# A minibinder against a DUF469 domain-containing protein

The target was a DUF469 domain-containing protein from Burkholderiaceae.

Target sequence: MSKRHNRRQRKKLHLDEFQEFGFFVAAKYQDQLDARDREDLLDEFLAFIEANGMLAAVSTDTCVDAYLISEAARGSATEDHRQLVRAWLENRSELNGIEVRELSDAWYPPVTVI

Starting binder: SRLERAQRGLVRKIARRIVDEYLGEFSFEEYKYAIYNRALFIKGVPPNTNDPELQRLTAEVLAEVLEEFAQ

Predicted complex (target, then binder):
């Protein structure tokens, strides 16, 4: 049962006006990309993400696989962030299969409606 | 490295959320387990995957965060 929260509680729990949104991105490395080049590309990606005020949760194995959130203590990734990241990924010849998902709640992922 | 800094930032943000949300409800190990597995989940890695570096980082960051909440 949902409990009423005052503003301080909502801020502390990241609810309502304090919800934090992020988004998932994925891309596949070209087959010819060796491990060193993949590592350099990932480093460049993370530098770009950091420069644009975001944090990335990245899988390091077979592809670029990241969930992106705002680095601010309170704040969401935005549609502008999605567009910037999409453009960056699409501009990389080392990557294909670019996917940039819709914004989602970073802390309380949507429950799949059954 | 840049990946290490990104991972620390991620874990810190997760830890602050979980500690704040469940303040006073968990032991250190329970907080660590929850934070660690949430970090794995967000990274797209199966739960309970053994990652000693991430486990150590989670413990370090959790200790810092708990101190912040205790003032």
């Amino acid at each position: 049962m949902s409990k009423r929260h005052n503003r301080r509680q909502r801020k502390k729990l990241h609810l309502d006006e304090f919800q934090e949104f992020g988004f998932f991105v994925a891309a596949k490395y070209q087959d010819q990309l060796d491990a060193r080049d993949r590592e350099d590309l990932l480093d460049e990606f993370l530098a770009f993400i950091e420069a644009n005020g975001m944090l990335a949760a990245v899988s390091t194995d077979t592809c670029v696989d990241a969930y992106l959130i705002s680095e601010a203590a309170r704040g969401s990734a935005t549609e502008d962030h999605r567009q910037l990241v999409r453009a960056w990924l699409e501009n990389r010849s080392e990557l294909n299969g670019i996917e940039v998902r819709e914004l989602s709640d970073a802390w309380y992922p949507p429950v799949t409606v059954i | 490295s840049r990946l290490e800094r990104a991972q620390r930032g991620l874990v810190r943000k997760i830890a602050r959320r979980i500690v704040d949300e469940y303040l006073g409800e968990f032991s250190f190990e329970e907080y660590k387990y929850a934070i660690y597995n949430r970090a794995l989940f967000i990274k797209g890695v199966p739960p309970n995957t053994n990652d000693p570096e991430l486990q150590r980082l989670t413990a370090e960051v959790l200790a810092e965060v708990l101190e912040e909440f205790a003032q």

Every structure and effect on binding here was predicted rather than measured, and is at best a reasonable guess.

## Along the binder's helices

The first candidate carried K13G, and the modelled interaction got weaker. K13, in the binder's first helix, had formed a salt bridge with target E20, lain against target L55 and I69, and hydrogen-bonded to the target backbone at S70 and A72. Glycine has no side chain for any of this and also tends to loosen a helix, which may explain why the variant could not be placed reliably.

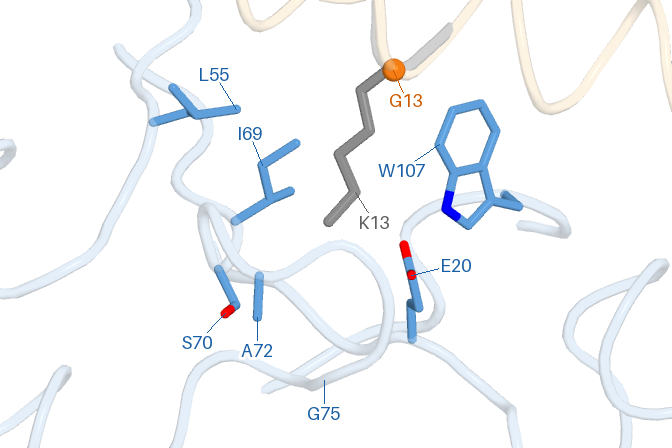
K13G overlaid on the earlier pose, with the old side chain gray, the new residue orange, and target residues including E20, L55 and I69 blue. These views use one predicted model apiece and draw its polar contacts as dashes; the text counts only contacts that most of the models share.

R2W/D20S also weakened the modelled interaction. Near the start of the first helix, binder R2 had rested on target D43, L46 and A47, pairing its charge with target D43 and E50. Binder D20, farther along, had no consistent partner. No dependable pose emerged, and although losing the arginine's charge was a plausible cause, the edits were not tested separately.

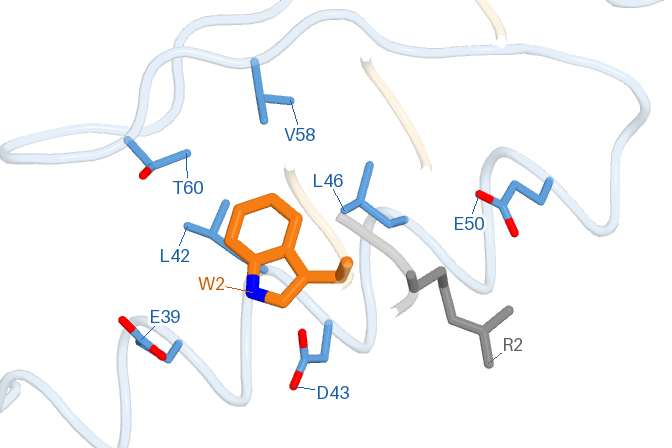
R2W shown with target residues including D43, L46 and E50.

With R38W, in the binder's second helix, the predicted interaction became weaker. R38 had only grazed the target loop at A106, W107 and P109, so there was little contact to lose. The variant's placement was uncertain, but a bulky, rigid indole may have been hard to accommodate beside that loop.

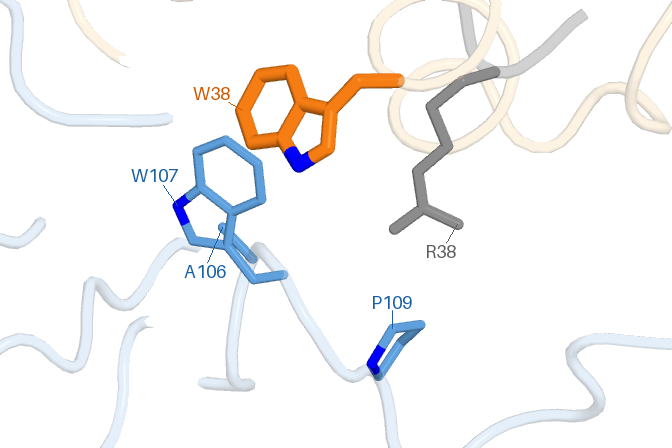
R38W beside target A106, W107 and P109.

The next candidate, R2F/D20H, gave a weaker modelled interaction and no trustworthy pose. Phenylalanine could in principle cover target L46, but it could not replace the salt bridges from binder R2 to target D43 and E50. This fitted a preference for positive charge opposite that acidic helix, though the accompanying edit at position 20 again blurred the cause.

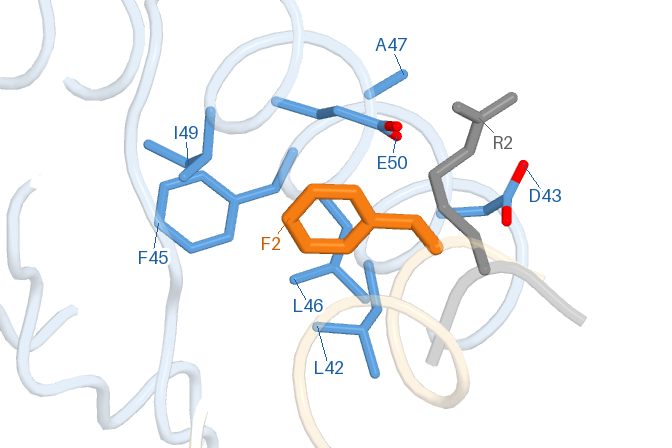
R2F overlaid on the earlier pose, near target D43, L46, A47 and E50.

Combining L3M/D20Y made the modelled interaction much weaker. Binder L3 had made a nonpolar contact with target L46, while binder D20 had held nothing steadily. Methionine is ordinarily a mild replacement for leucine, so the old contacts did not explain so large a loss, and the new pose was too uncertain to help.

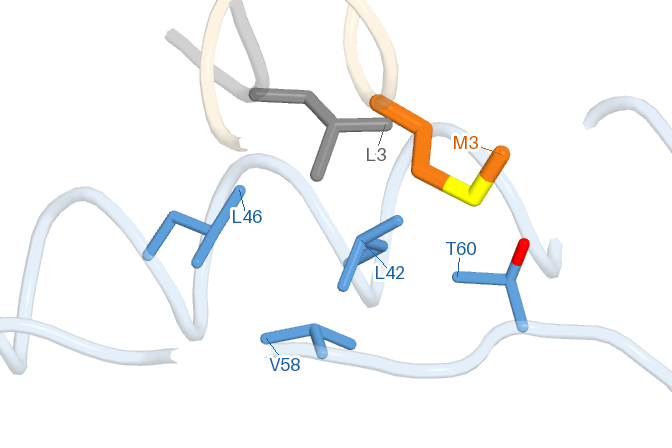
L3M with target L42, L46, V58 and T60.

## The site around target E20 and I69

K13F, made like the others on the starting design, weakened the predicted interaction and left the binder without a settled position. An aromatic ring offered nonpolar surface for target L55 and I69, but no charge for target E20 and no donor for the nearby backbone. Hydrophobic bulk alone apparently could not stand in for lysine.

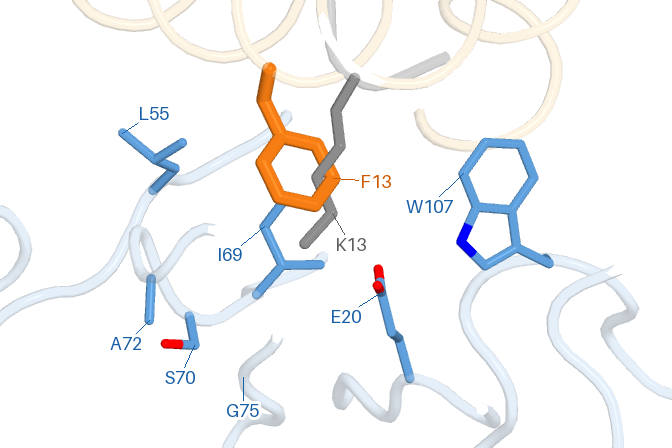
K13F among target E20, L55, I69, S70 and A72.

When the edit was K13S, the modelled interaction became much weaker. Serine can donate a hydrogen bond, but it is uncharged and was probably too short to reach the backbone of target S70 and A72. No reliable pose was found, and polarity without length or charge seemed inadequate here.

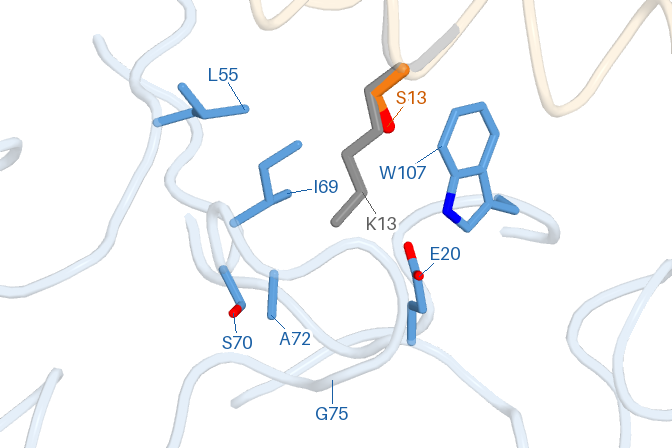
K13S overlaid on the earlier pose, near target E20, I69, S70 and A72.

K13L likewise produced a much weaker modelled interaction, with the binding arrangement unresolved. Leucine suits a helix well, so helix loosening was unlikely to be the common cause at this position. Glycine, phenylalanine, serine and leucine all lacked the combination that lysine appeared to supply: a slender hydrocarbon stem across target L55 and I69, ending in a charged donor.

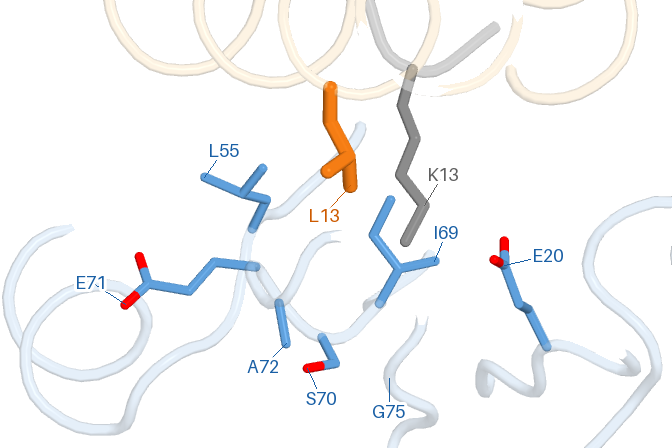
K13L with target E20, L55, I69 and the stretch from S70 to A72.

## The target's acidic helix and W107 loop

The pair R5K/D20Y left the modelled interaction weaker. Binder R5, in the first helix, had leaned on target E50 and formed a salt bridge with it. Lysine kept the charge but gave up the broad guanidinium group that pairs well with a carboxylate, while tyrosine replaced a small acid with a large ring. The pose was doubtful, and either edit could have been responsible.

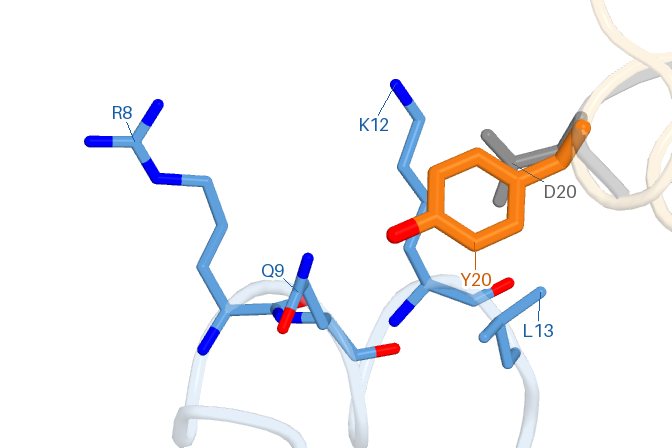
D20Y overlaid on the earlier pose, near target R8, Q9, K12 and L13.

R38D made the modelled interaction much stronger. Where arginine had merely brushed the loop, aspartate settled against target W107, and binder F41 and I42 joined it on that residue. Binder E21 gained a salt bridge with target K11, although binder R2 lost its bridge to target D43. Removing a long, positive side chain may have let the second helix approach the loop in a way that bulky tryptophan had not. This candidate became the best design so far.

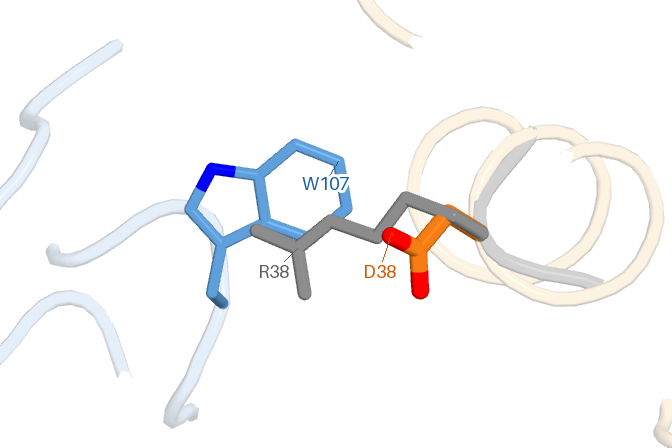
R38D beside target W107, with the old binder overlaid on the new pose.

On that background, R2V/L3Y greatly weakened the predicted interaction. Binder V2 touched target L42, D43 and L46 but lacked the arginine's salt bridge to target E50. Binder Y3 lay along target V58, S59 and T60, giving up the leucine's contact with target L46.

Elsewhere, binder R5 gained a bridge to target D43 and binder R17 a hydrogen bond to the backbone of target A73. However, binder I14, E25 and I42 parted from target W107, K12 and A57, respectively. The edits together seemed to have shifted the whole interface.

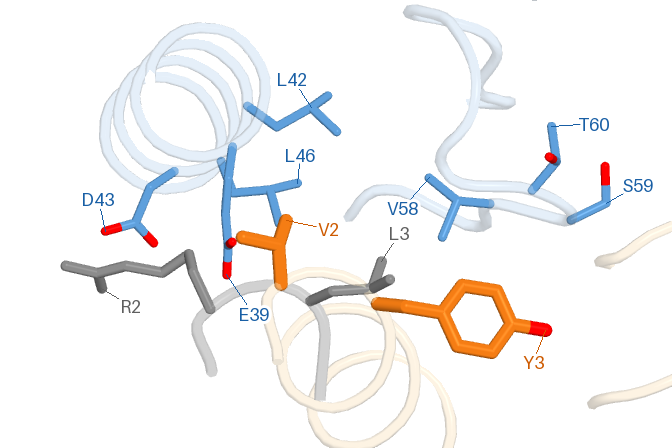
R2V/L3Y with target L42, D43, L46, V58, S59 and T60.

D38Q left the modelled interaction about the same. Glutamine kept the contact with target W107, reached target Y108, and hydrogen-bonded to the target backbone at A106 and Y108. Binder I18 met target W107, binder R17 bonded to the backbone of target F18, and binder D20 replaced E21 as the partner of target K11. Binder I42 lost target A57 and W107, perhaps offsetting these gains. Negative charge thus appeared unnecessary at position 38, but the best design so far retained D38.

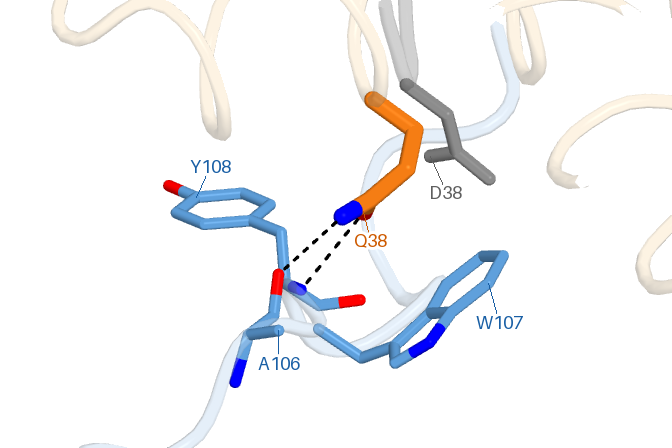
D38Q against target A106, W107 and Y108.

After L3E, the modelled interaction was much weaker, and the binder had no convincing placement. Binder L3 had sat against target L46 and V58, both nonpolar. A carboxylate there would have to shed water without an obvious compensating partner, a likely reason for the loss.

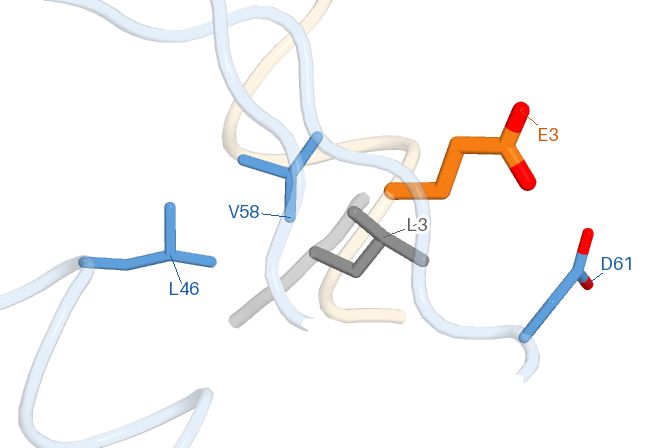
L3E near target L46, V58 and D61.

## The strand surface around target A57

I42E sharply weakened the predicted interaction. From the second helix, binder I42 had touched target A57 and Y67 on the strands as well as target A106 and W107 in the loop. Glutamate presumably suited this largely nonpolar surface poorly, although its own contacts could not be read with any assurance.

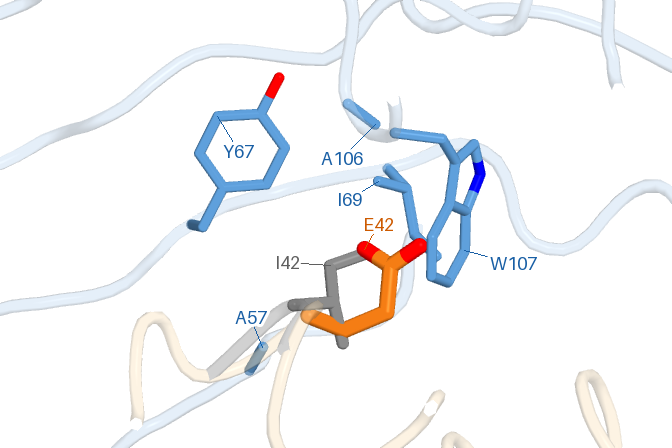
I42E overlaid on the earlier pose, among target A57, Y67, A106 and W107.

The modelled interaction was essentially unchanged by L10I. In the first helix, leucine had contacted target A57, whereas isoleucine spread across target L55, A56, A57 and I69. Binder D20 gained a salt bridge with target K11, and binder E21 a hydrogen bond with target H14. Binder R17 moved away from the like charge of target R74 but lost its bridge to target E20. Broader packing brought no net predicted benefit, and the edit was not kept.

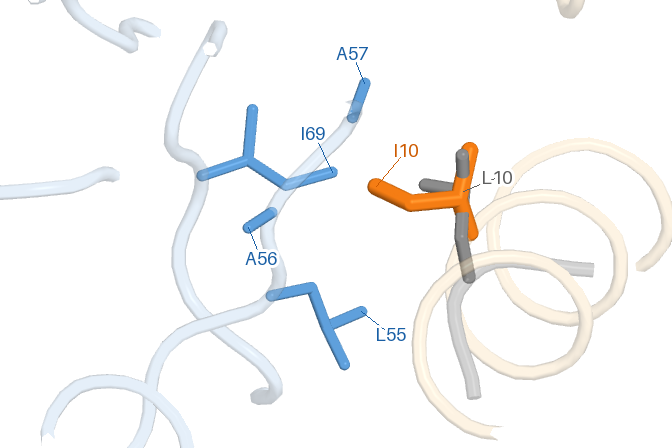
L10I over target L55, A56, A57 and I69.

With I42L, the modelled interaction got stronger. Leucine stayed against target Y67, A106 and W107 while releasing target A57. Binder D20 formed a salt bridge with target K11, and target R74 lost both its close approach to binder R17 and its bridge to binder E21. The different branching may have seated the helix more comfortably. Relief of repulsion could also have helped, though similar relief with L10I had brought no overall gain. L42 joined D38 in the best design so far.

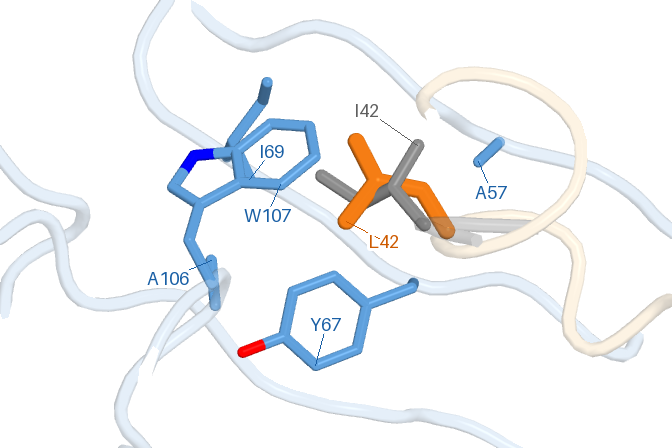
I42L among target A57, Y67, I69, A106 and W107.

## The binder's first helix opposite target L46 and L55

G9W/R17N yielded a much weaker modelled interaction, with no well-defined pose. Binder G9 had scarcely reached target L55. Binder R17 had rested on and hydrogen-bonded to target H14, bonded to the backbone of target F18, and paired with target E20. Short, neutral asparagine was unlikely to sustain that network, and tryptophan may have crowded the interface, but their effects could not be separated.

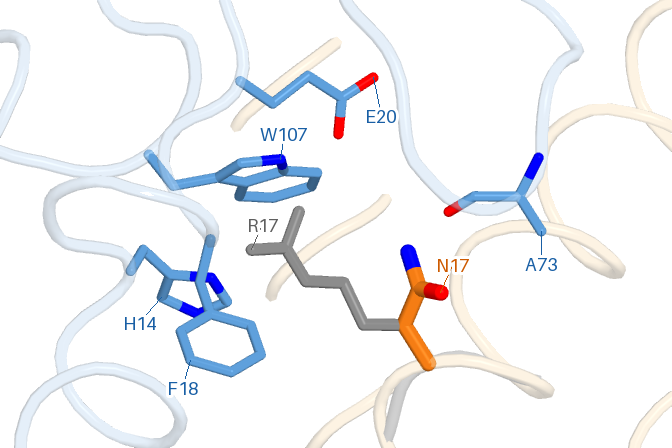
R17N overlaid on the earlier pose, near target H14, F18 and E20.

L3M alone made no appreciable difference to the predicted interaction and was not carried forward. Methionine preserved the contacts with target L46 and V58 and added target L42, while binder D20 gained a salt bridge with target R74. A flexible nonpolar side chain therefore seemed acceptable here. This cast suspicion on D20Y in the earlier L3M/D20Y candidate, although the background had since changed.

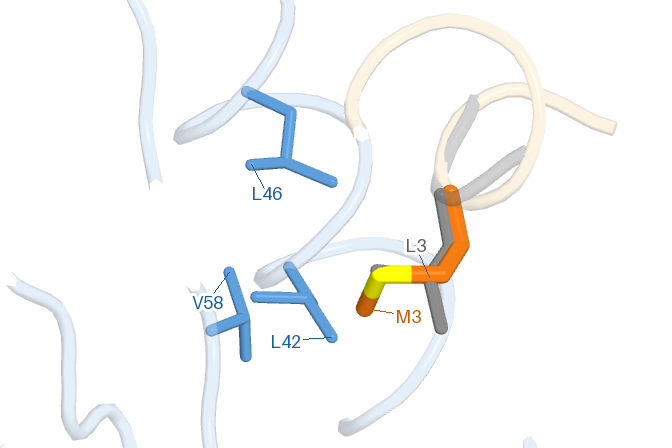
L3M against target L42, L46 and V58.

G9R/D38Q strengthened the modelled interaction, and both edits were kept. Where glycine had hardly met target L55, arginine lay across target E50 and L55 and formed a salt bridge with target E71. Binder Q38 maintained the contact with target W107 and added a hydrogen bond to the backbone of target A106.

Binder L10 and I18 gained contacts with target A56 and W107, respectively, while binder L42 left W107. Target H14 exchanged binder R17 for binder E21 as its hydrogen-bonding partner. Since D38Q alone had been neutral, R9 was the likelier contributor, but that comparison preceded I42L, and G9R was never tested alone.

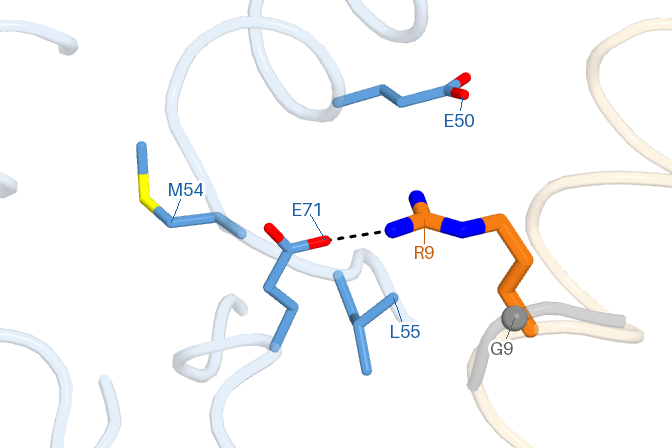
G9R with target E50, M54, L55 and E71.

## The interface as a whole

The G9R/D38Q candidate was the best design overall. It differed from the start by G9R/R38Q/I42L, its pose was predicted with confidence, and its modelled interaction was much stronger than that of the starting binder.

Final binder: SRLERAQRRLVRKIARRIVDEYLGEFSFEEYKYAIYNQALFLKGVPPNTNDPELQRLTAEVLAEVLEEFAQ

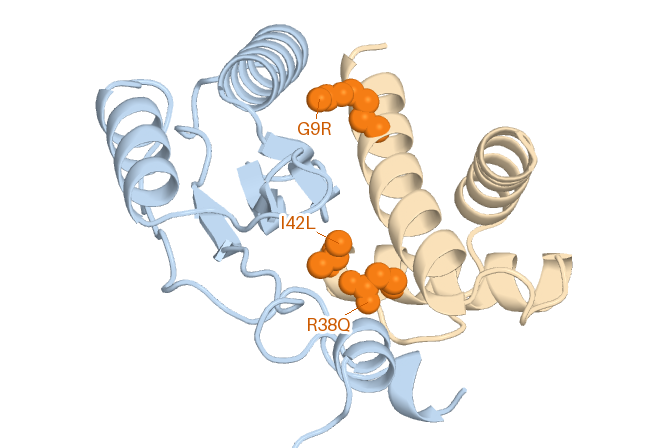
The whole final complex, with the target pale blue, the binder pale orange, and the side chains changed by G9R/R38Q/I42L as orange spheres.

The predictions favored a first helix bearing long, positive side chains opposite the target's acids: binder R2 and R5 at target E50, binder R9 at target E71, and binder K13 and R17 at target E20. The evidence was clearest for K13, where every replacement tried weakened the modelled interaction. The arginines were edited only alongside other positions, so their individual worth was less certain. Farther along, the charges reversed, with binder D20 pairing with target K11 and binder E25 with target R8 and K12.

At the nonpolar patches, the predictions favored aliphatic side chains. Leucine or methionine served at binder position 3 against target L46 and V58, and leucine or isoleucine at position 10 over the strands. Leucine was preferred to isoleucine at position 42, beside target Y67 and A106. At binder position 38, a polar residue of modest size, aspartate or glutamine, suited the target's W107 loop.

The predictions argued against arginine or tryptophan at binder position 38, glutamate at positions 3 and 42, and giving up K13. More tentatively, they also argued against removing the positive charges at binder positions 2 and 17, or the acid at position 20.